# Antibody substitutions against sulfur carrier protein ThiS

The target is sulfur carrier protein ThiS from Bacillota: MIVNGKEKKQETPISLTEFLTREGYDGQRVAVEKNGEIIPRAKHPDIQLSDIDTLEIVHFVGGG

Starting antibody Fv, numbered sequentially along each chain: VH: QVQLVQSGAEVKKPGASVKVSCKASGYTFTDYFIHWVRQAPGQGLEWMGWIRTSNGETNYAQKVQGRVTMTADTSTSTAYMDLRSLRSDDTAVYYCARIQFGEPEAVWGQGTTVTVSS VL: DIVMTQTPLSLSVTPGQPASISCKSSQSLELIRGLYLLYWYLQKPGQPPQLLIYEASKRASGVPDRFSGSGSGTDFTLKISRVEAEDVGIYYCMQMLQTPNTFGQGTKVEIK

Co-folded model of the target and the binder:
Amino acid sequence: MIVNGKEKKQETPISLTEFLTREGYDGQRVAVEKNGEIIPRAKHPDIQLSDIDTLEIVHFVGGG
Amino acid sequence: QVQLVQSGAEVKKPGASVKVSCKASGYTFTDYFIHWVRQAPGQGLEWMGWIRTSNGETNYAQKVQGRVTMTADTSTSTAYMDLRSLRSDDTAVYYCARIQFGEPEAVWGQGTTVTVSS
Amino acid sequence: DIVMTQTPLSLSVTPGQPASISCKSSQSLELIRGLYLLYWYLQKPGQPPQLLIYEASKRASGVPDRFSGSGSGTDFTLKISRVEAEDVGIYYCMQMLQTPNTFGQGTKVEIK
């Protein structure tokens, strides 16, 4: 799995919500792009991540 | 259905305060920020700030910093905007809105007219 | 603060004709490569704003396909391919990249 341009091995599937919590992100203050698509925050619990995924995760304060 | 319902119109004198309520329904209130935006008569939209409903964190526009307090009551799913030391140029329609990037929808309250006159 | 500048401020359009509104920001609105936090709203008379376009180019739910957004960096455009009577109102661009969130001045669209 690629996260912000760096390899991060993910051996088992994980939800986006669980991944963000595990990695210490504030899930309400981040924007997540998975494979070129912004994932709405309401959909984070429903998104499964695997080792083939590419994530861009940015912290921002402009809109919730 | 997602809905934001605001309190009724208010007429105030300069120096008074106003507290506008915004009742949310149809979604999990603590999952979203609430924004406050105002519009003076014949003027454009002016962002006032947001509140993070899950923990009470706020961010205010500098023009209203020190005069505004935004709060959220999670037990009633209601956001509040309290504007103090009112001036005539605070006369506006005040909106609450659920705005979030990545969402194909935005939800706005119906607006609350606040008139400040001597 | 990110300043949002709209042109024109007023537009009078014959029904069925195209319309184009420009929005320029004082700095780039890019959050992630190719993703711009630029939003277009229509405010019809007596109503709250309604979302037309999100993230510069994506149509909001229920918005007719005669509305399109384009642009990148600091320069953005809203186009209406064929203006209808129901499109009358004031159009605002808005940035959500940083606080304070800011709006353009608005563009009033009228039918002549």
């Amino acid at each position: 799995m690629i996260v912000n341009g760096k390899e991060k091995k993910q051996e088992t599937p994980i939800s986006l919500t669980e991944f963000l919590t595990r990695e210490g992100y504030d899930g309400q203050r981040v924007a997540v792009e998975k494979n070129g698509e912004i994932i709405p925050r309401a959909k984070h619990p429903d998104i499964q991540l695997s080792d083939i995924d590419t994530l861009e995760i940015v912290h921002f304060v402009g809109g919730g | 259905q997602v809905q934001l319902v605001q309190s009724g119109a208010e007429v105030k004198k300069p120096g008074a305060s106003v507290k506008v309520s915004c009742k949310a329904s149809g979604y999990t209130f603590t999952d979203y920020f609430i924004h406050w935006v105002r519009q003076a008569p014949g003027q454009g939209l002016e962002w006032m700030g947001w509140i993070r409903t899950s923990n009470g964190e706020t961010n205010y526009a500098q023009k209203v910093q020190g005069r505004v307090t935004m709060t959220a009551d999670t037990s009633t799913s209601t956001a509040y905007m309290d504007l103090r030391s009112l001036r005539s140029d605070d006369t506006a329609v005040y909106y609450c809105a659920r705005i979030q990037f990545g969402e194909p929808e935005a939800v706005w309250g119906q607006g609350t007219t606040v008139t400040v006159s001597s | 603060d990110i300043v949002m500048t709209q042109t024109p401020l007023s537009l009078s359009v014959t029904p069925g004709q195209p319309a184009s509104i420009s929005c320029k920001s004082s700095q780039s609105l890019e959050l992630i490569r190719g993703l711009y936090l630029l939003y277009w709203y229509l405010q019809k008379p007596g109503q709250p704003p309604q979302l037309l376009i999100y993230e510069a180019s994506k149509r909001a739910s229920g918005v007719p396909d005669r509305f399109s957004g384009s642009g990148s960096g600091t320069d953005f455009t809203l186009k209406i391919s064929r203006v209808e009577a129901e499109d009358v109102g004031i159009y605002y661009c808005m940035q959500m990249l940083q606080t304070p969130n800011t709006f353009g001045q608005g563009t009033k669209v009228e039918i002549k």

Every structure and binding outcome here comes from computation, not experiment.

1. What does heavy-chain Glu103Asp do in CDR-H3? Prediction: computed binding stays about the same. Glutamate only grazes target Pro40 and Ala42, and the shorter aspartate makes no lasting contact, so there seems little to lose. The starting design remains the running best.

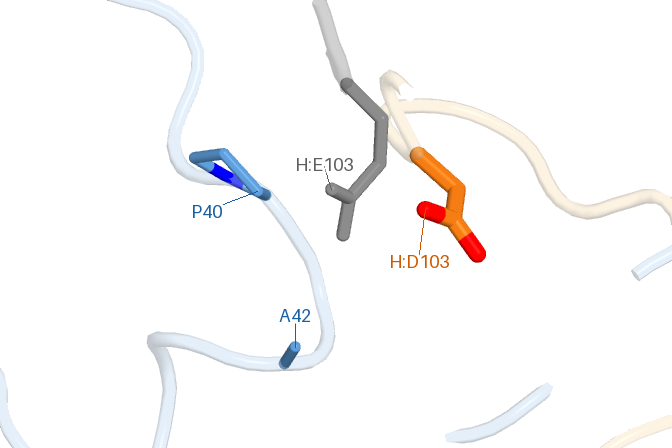
Heavy-chain Glu103Asp near target Pro40 and Ala42, with the old side chain gray, the new one orange and target residues blue. The close-ups each come from a single predicted structure, whose polar contacts are dashed; the text follows the consensus of the predictions, so the two can differ.

2. How does light-chain Ile32Phe fare in CDR-L1? Prediction: computed binding goes up. Isoleucine rests against target Glu33 and Val58. Phenylalanine keeps both and reaches target Ala31, Val32, Ile38 and Glu56, suggesting that a broad ring covers these strands more fully. Heavy-chain Tyr32 and Phe101 also gain contacts, while heavy-chain Phe33 and light-chain Leu31 lose some. This variant becomes the running best.

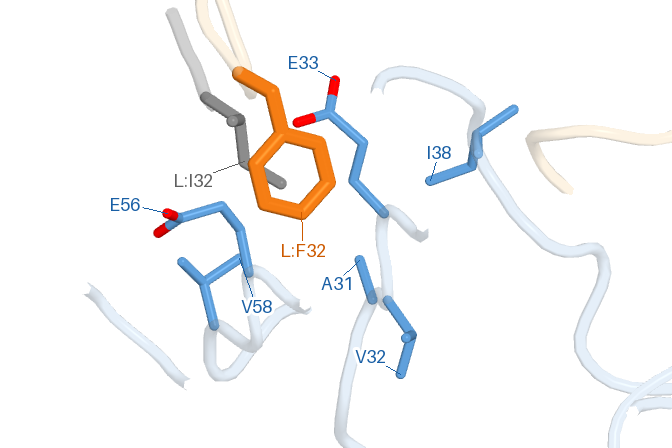
Light-chain Ile32Phe with target Ala31, Val32, Glu33, Ile38, Glu56 and Val58.

3. What follows from heavy-chain Ser54Asn in CDR-H2? Prediction: the modelled interaction gets much weaker. Serine hydrogen-bonds to target Gln28, whereas the longer asparagine only brushes it. Light-chain Phe32 also loses touch with target Val32. These losses may contribute, but hardly explain so large a drop. Serine stays.

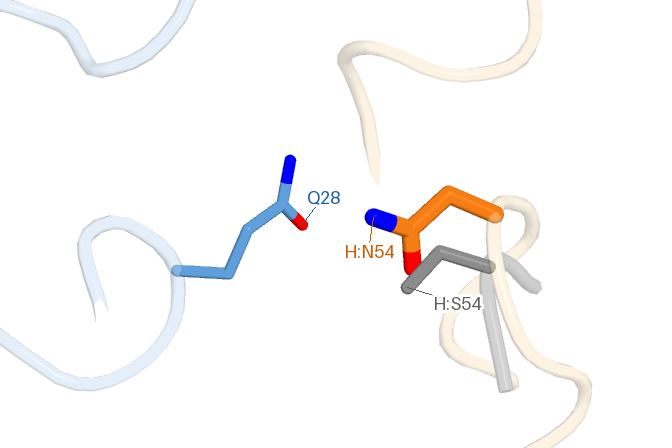
Heavy-chain Ser54Asn beside target Gln28.

4. Does heavy-chain Asp31Tyr in CDR-H1 make a difference? Prediction: computed binding is essentially unchanged. Aspartate's faint contact with target Gln28 gives way to a ring lying against target Ala42, apparently an even trade. The substitution is not kept.

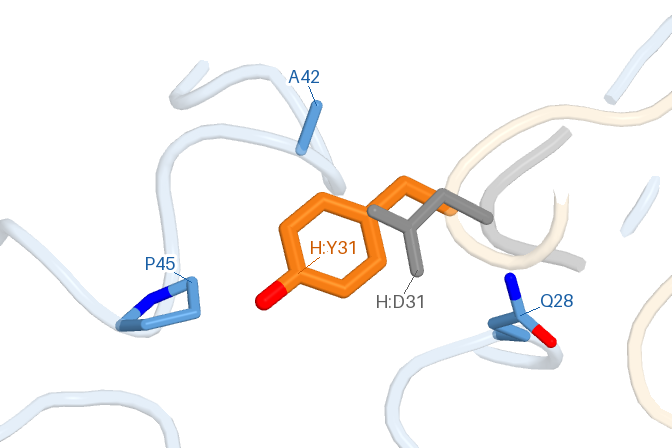
Heavy-chain Asp31Tyr with target Gln28, Ala42 and Pro45.

5. What about light-chain Thr99Leu in CDR-L3? Prediction: the modelled interaction holds steady. Threonine meets Gly62 in the target's C-terminal tail, and leucine reaches target Val61 as well. The extra nonpolar contact brings no clear benefit, and threonine stays.

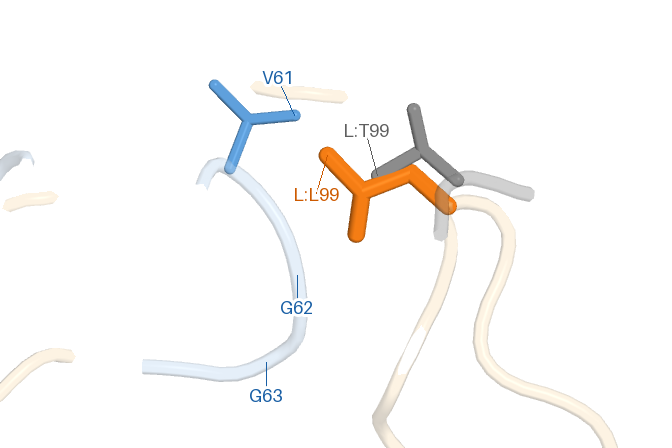
Light-chain Thr99Leu with target Val61, Gly62 and Gly63.

6. What is the effect of heavy-chain Phe33Asn in CDR-H1? Prediction: the modelled interaction gets stronger. Both side chains touch target Gly64, but asparagine also hydrogen-bonds to its backbone, so a small amide may suit the polar chain end better. Neighbors shift too: heavy-chain Trp50 meets target Gly64, and heavy-chain Arg52 trades its salt bridge with target Asp26 for a bond to the target's Gln28 backbone. Heavy-chain Thr30 and Ser54 lose their bonds to that glutamine. This variant is the new running best.

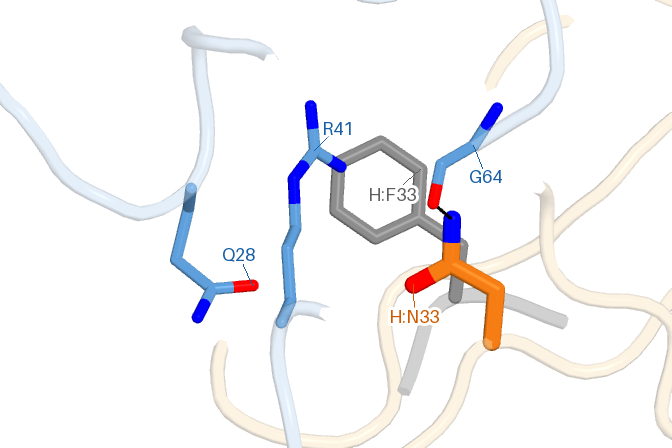
Heavy-chain Phe33Asn with target Gln28, Arg41 and Gly64.

7. How does light-chain Thr99Tyr compare with the running best? Prediction: computed binding goes down sharply. Tyrosine keeps the contact with target Gly62 and hydrogen-bonds to the backbone of target Val61 and Gly64. However, heavy-chain His35 loses its bond to target Gly63, and heavy-chain Trp50 its contact with target Gly64. The bulky ring may unseat the tail, and the variant is dropped.

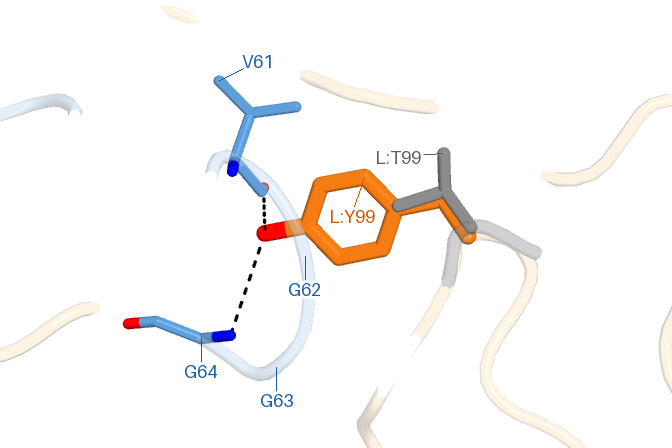
Light-chain Thr99Tyr with target Val61 through Gly64.

8. What happens with heavy-chain Phe101Leu in CDR-H3? Prediction: computed binding goes up. Leucine retains the ring's contacts with target Ile38, Phe60 and Gly64 but gives up target Ala31 and Arg41. Heavy-chain Ser54 regains its bond to target Gln28, while heavy-chain Asn33 and Trp50 let go of target Gly64. A smaller hydrophobic side chain may fit more easily, though contacts alone do not explain the gain. The substitution is carried forward.

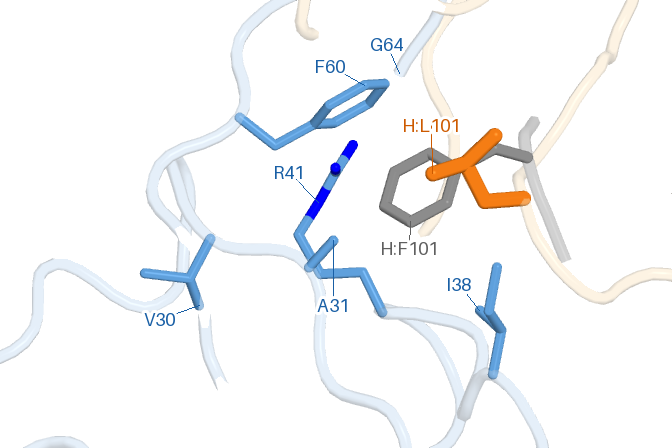
Heavy-chain Phe101Leu with target Ala31, Ile38, Arg41, Phe60 and Gly64.

9. What does heavy-chain Ser54Asn do in this background? Prediction: computed binding hardly moves. As in variant 3, a hydrogen bond to target Gln28 becomes a glancing contact, so the earlier penalty probably depends on the surrounding residues rather than on that bond alone. Serine is retained.

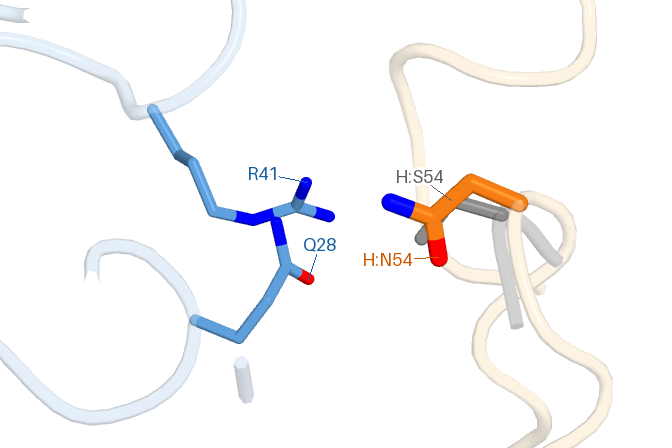
Heavy-chain Ser54Asn with target Gln28 and Arg41.

10. How does light-chain Asn101Leu fare in CDR-L3? Prediction: the modelled interaction is about as strong as before. Asparagine skims target Gly62 and Gly63, while leucine settles against the latter. Heavy-chain Gln100 and Leu101 add contacts too, without evident gain. The running best stands.

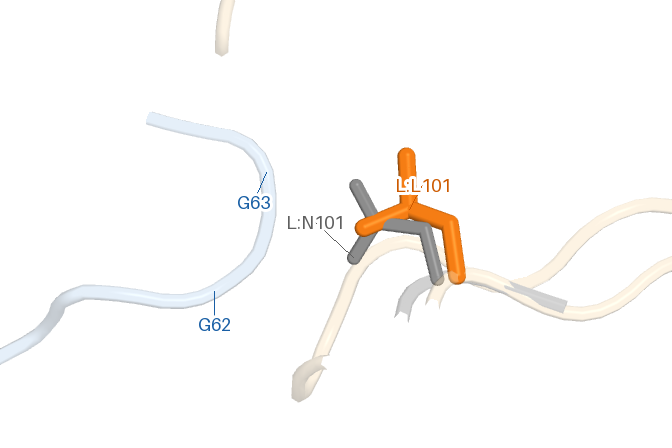
Light-chain Asn101Leu with target Gly62 and Gly63.

11. What follows from heavy-chain Gln100Gly in CDR-H3? Prediction: computed binding stays level. Glutamine only lightly touches target Pro40, Arg41, Ala42 and Gly64, and glycine has no persistent contact, which suggests that the side chain contributes little. The variant is set aside.

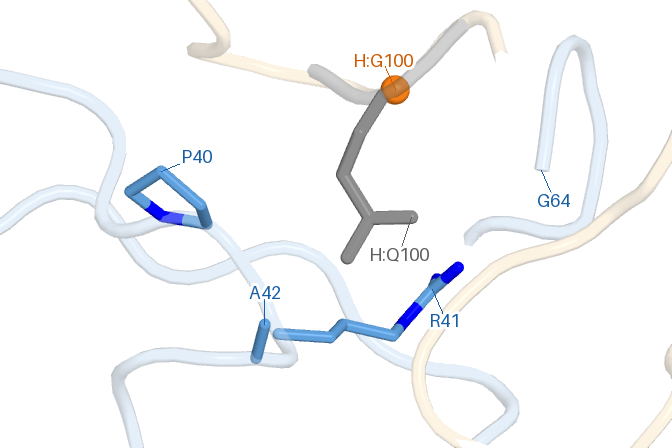
Heavy-chain Gln100Gly with target Pro40, Arg41, Ala42 and Gly64.

12. Does light-chain Phe32His make a difference? Prediction: the modelled interaction gets far weaker. Of the broad patch under phenylalanine, histidine keeps only target Glu56, and heavy-chain Ser54 loses its bond to target Gln28. The smaller, more polar ring seems a poor match for the target's nonpolar Ala31, Val32, Ile38 and Val58. Phenylalanine stays.

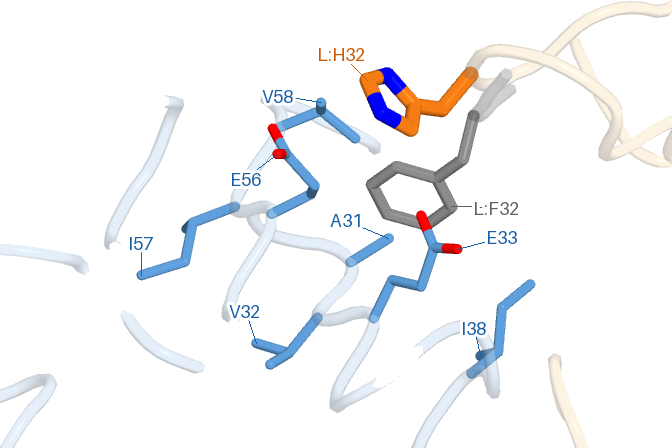
Light-chain Phe32His with target Ala31 through Glu33, Ile38 and Glu56 through Val58.

13. What about heavy-chain Glu103Trp? Prediction: computed binding goes down. Glutamate now lies against target Pro40. Tryptophan adds target Lys43, and heavy-chain Gln100 gains contacts nearby. Removing a negative charge near target Arg41 and Lys43 may outweigh this, which would fit the tolerance of aspartate in variant 1. Glutamate is kept.

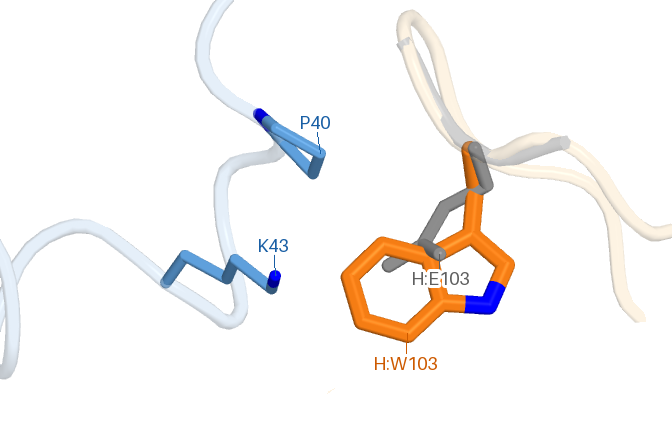
Heavy-chain Glu103Trp with target Pro40 and Lys43.

14. What is the effect of heavy-chain Ser54Thr? Prediction: there is no real change in computed binding. Despite keeping a hydroxyl, threonine only grazes target Gln28, serine's hydrogen-bond partner. Heavy-chain Asn33 and Trp50 regain contact with target Gly64, perhaps compensating. The running best is unchanged.

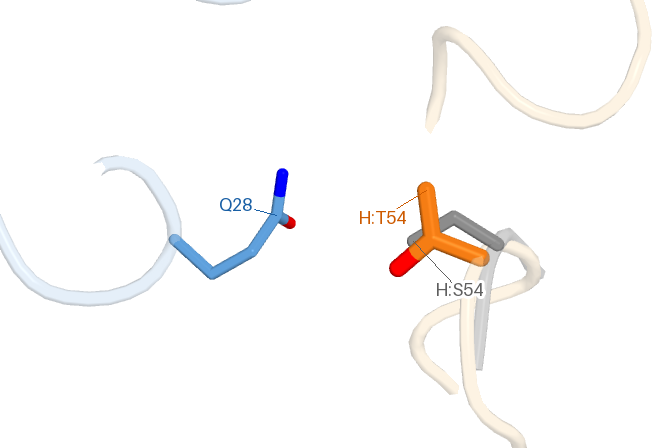
Heavy-chain Ser54Thr beside target Gln28.

15. What happens with heavy-chain Gln100His? Prediction: the modelled interaction gets weaker. In place of glutamine's light contacts, histidine presses against target Arg41 and hydrogen-bonds to the backbone of target Gly64. Those gains do not explain the decline, but since glycine is tolerated, a rigid ring may be awkward to accommodate. Glutamine stays.

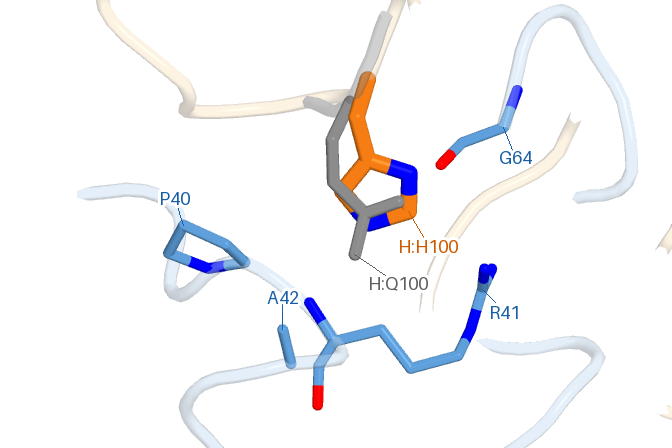
Heavy-chain Gln100His with target Pro40, Arg41, Ala42 and Gly64.

16. How does light-chain Asn101Arg compare? Prediction: computed binding goes down. Arginine hydrogen-bonds to the backbone of target Gly62 and Gly63, which asparagine merely brushes. Yet heavy-chain Trp50 and light-chain Met96 lose their own bonds to these glycines, and heavy-chain Ser54 its bond to target Gln28. The long, charged side chain appears to displace better partners and is not kept.

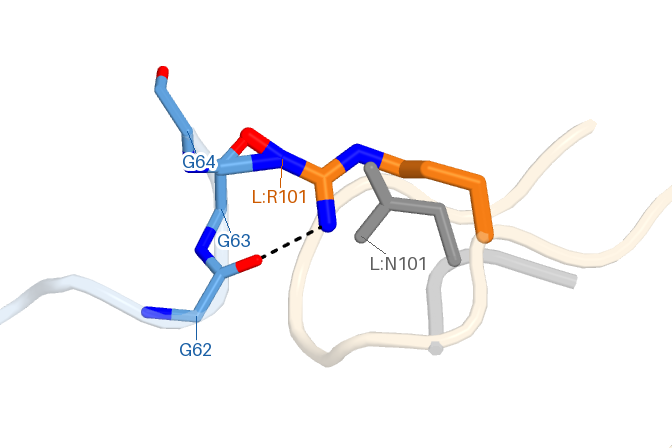
Light-chain Asn101Arg with target Gly62, Gly63 and Gly64.

17. What does light-chain Leu37Tyr do in CDR-L1? Prediction: the modelled interaction becomes much weaker. Leucine sits against target Phe60. Tyrosine keeps that contact and reaches target Ile38, as does light-chain Glu55. The contacts reveal no cause, though crowding or a buried hydroxyl is plausible on this hydrophobic patch. Leucine remains.

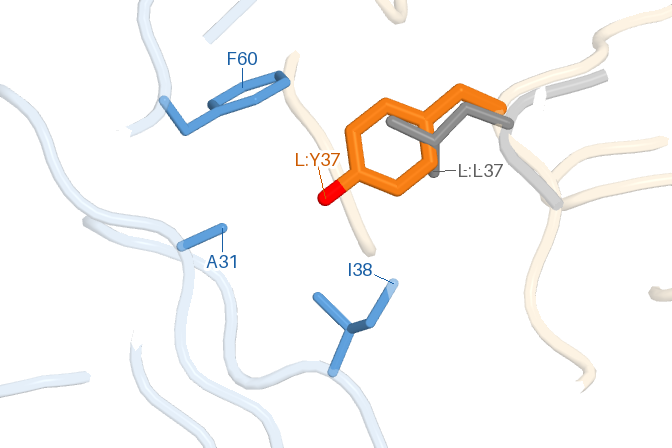
Light-chain Leu37Tyr with target Ala31, Ile38 and Phe60.

18. What follows from light-chain Met96Ile in CDR-L3? Prediction: computed binding is much the same. Both residues touch target Gly63 and share a backbone-to-backbone hydrogen bond with it, which presumably needs no particular side chain. Contacts gained elsewhere bring no clear advantage, and methionine stays.

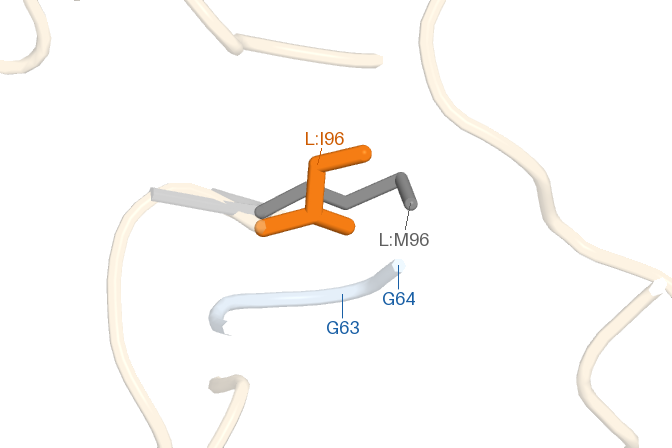
Light-chain Met96Ile with target Gly63 and Gly64.

The overall best design is variant 8, which combines light-chain Ile32Phe with heavy-chain Phe33Asn and Phe101Leu. Its computed binding is far stronger than that of the starting design, and its interface is predicted with confidence.

Its sequence is: VH: QVQLVQSGAEVKKPGASVKVSCKASGYTFTDYNIHWVRQAPGQGLEWMGWIRTSNGETNYAQKVQGRVTMTADTSTSTAYMDLRSLRSDDTAVYYCARIQLGEPEAVWGQGTTVTVSS VL: DIVMTQTPLSLSVTPGQPASISCKSSQSLELFRGLYLLYWYLQKPGQPPQLLIYEASKRASGVPDRFSGSGSGTDFTLKISRVEAEDVGIYYCMQMLQTPNTFGQGTKVEIK

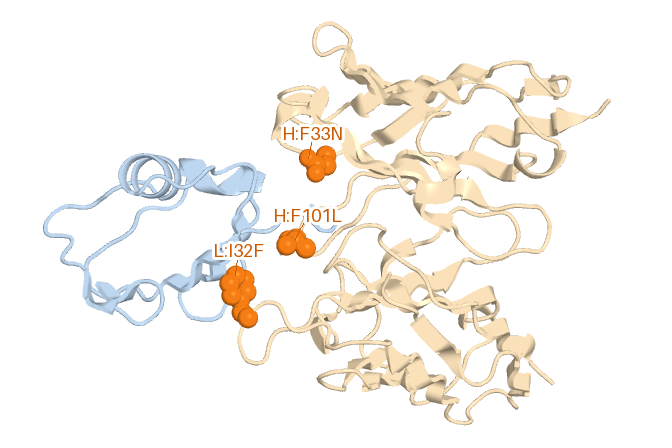
The final complex, with the target pale blue, the binder pale orange and the substituted side chains as orange spheres.

Against ThiS, the predictions favor hydrophobic side chains of suitable size over target Ala31, Ile38, Val58 and Phe60. That means a broad ring at light-chain Phe32, but leucine at heavy-chain 101 and light-chain 37.

They also favor holding the target's glycine tail by its backbone, through hydrogen bonds from heavy-chain His35 and Trp50 and the backbone of light-chain Met96. Nearby, a small polar residue suits heavy-chain 33, where asparagine bonds to target Arg41 in the final model. Heavy-chain Arg52 and Ser54 bond to target Gln28, and heavy-chain Glu57 forms a salt bridge with target Arg29.

The predictions disfavor histidine at light-chain 32 or heavy-chain 100, tyrosine at light-chain 37 and tryptophan at heavy-chain 103. They likewise argue against tyrosine at light-chain 99 and arginine at light-chain 101, whose new hydrogen bonds to the tail come at the expense of existing ones.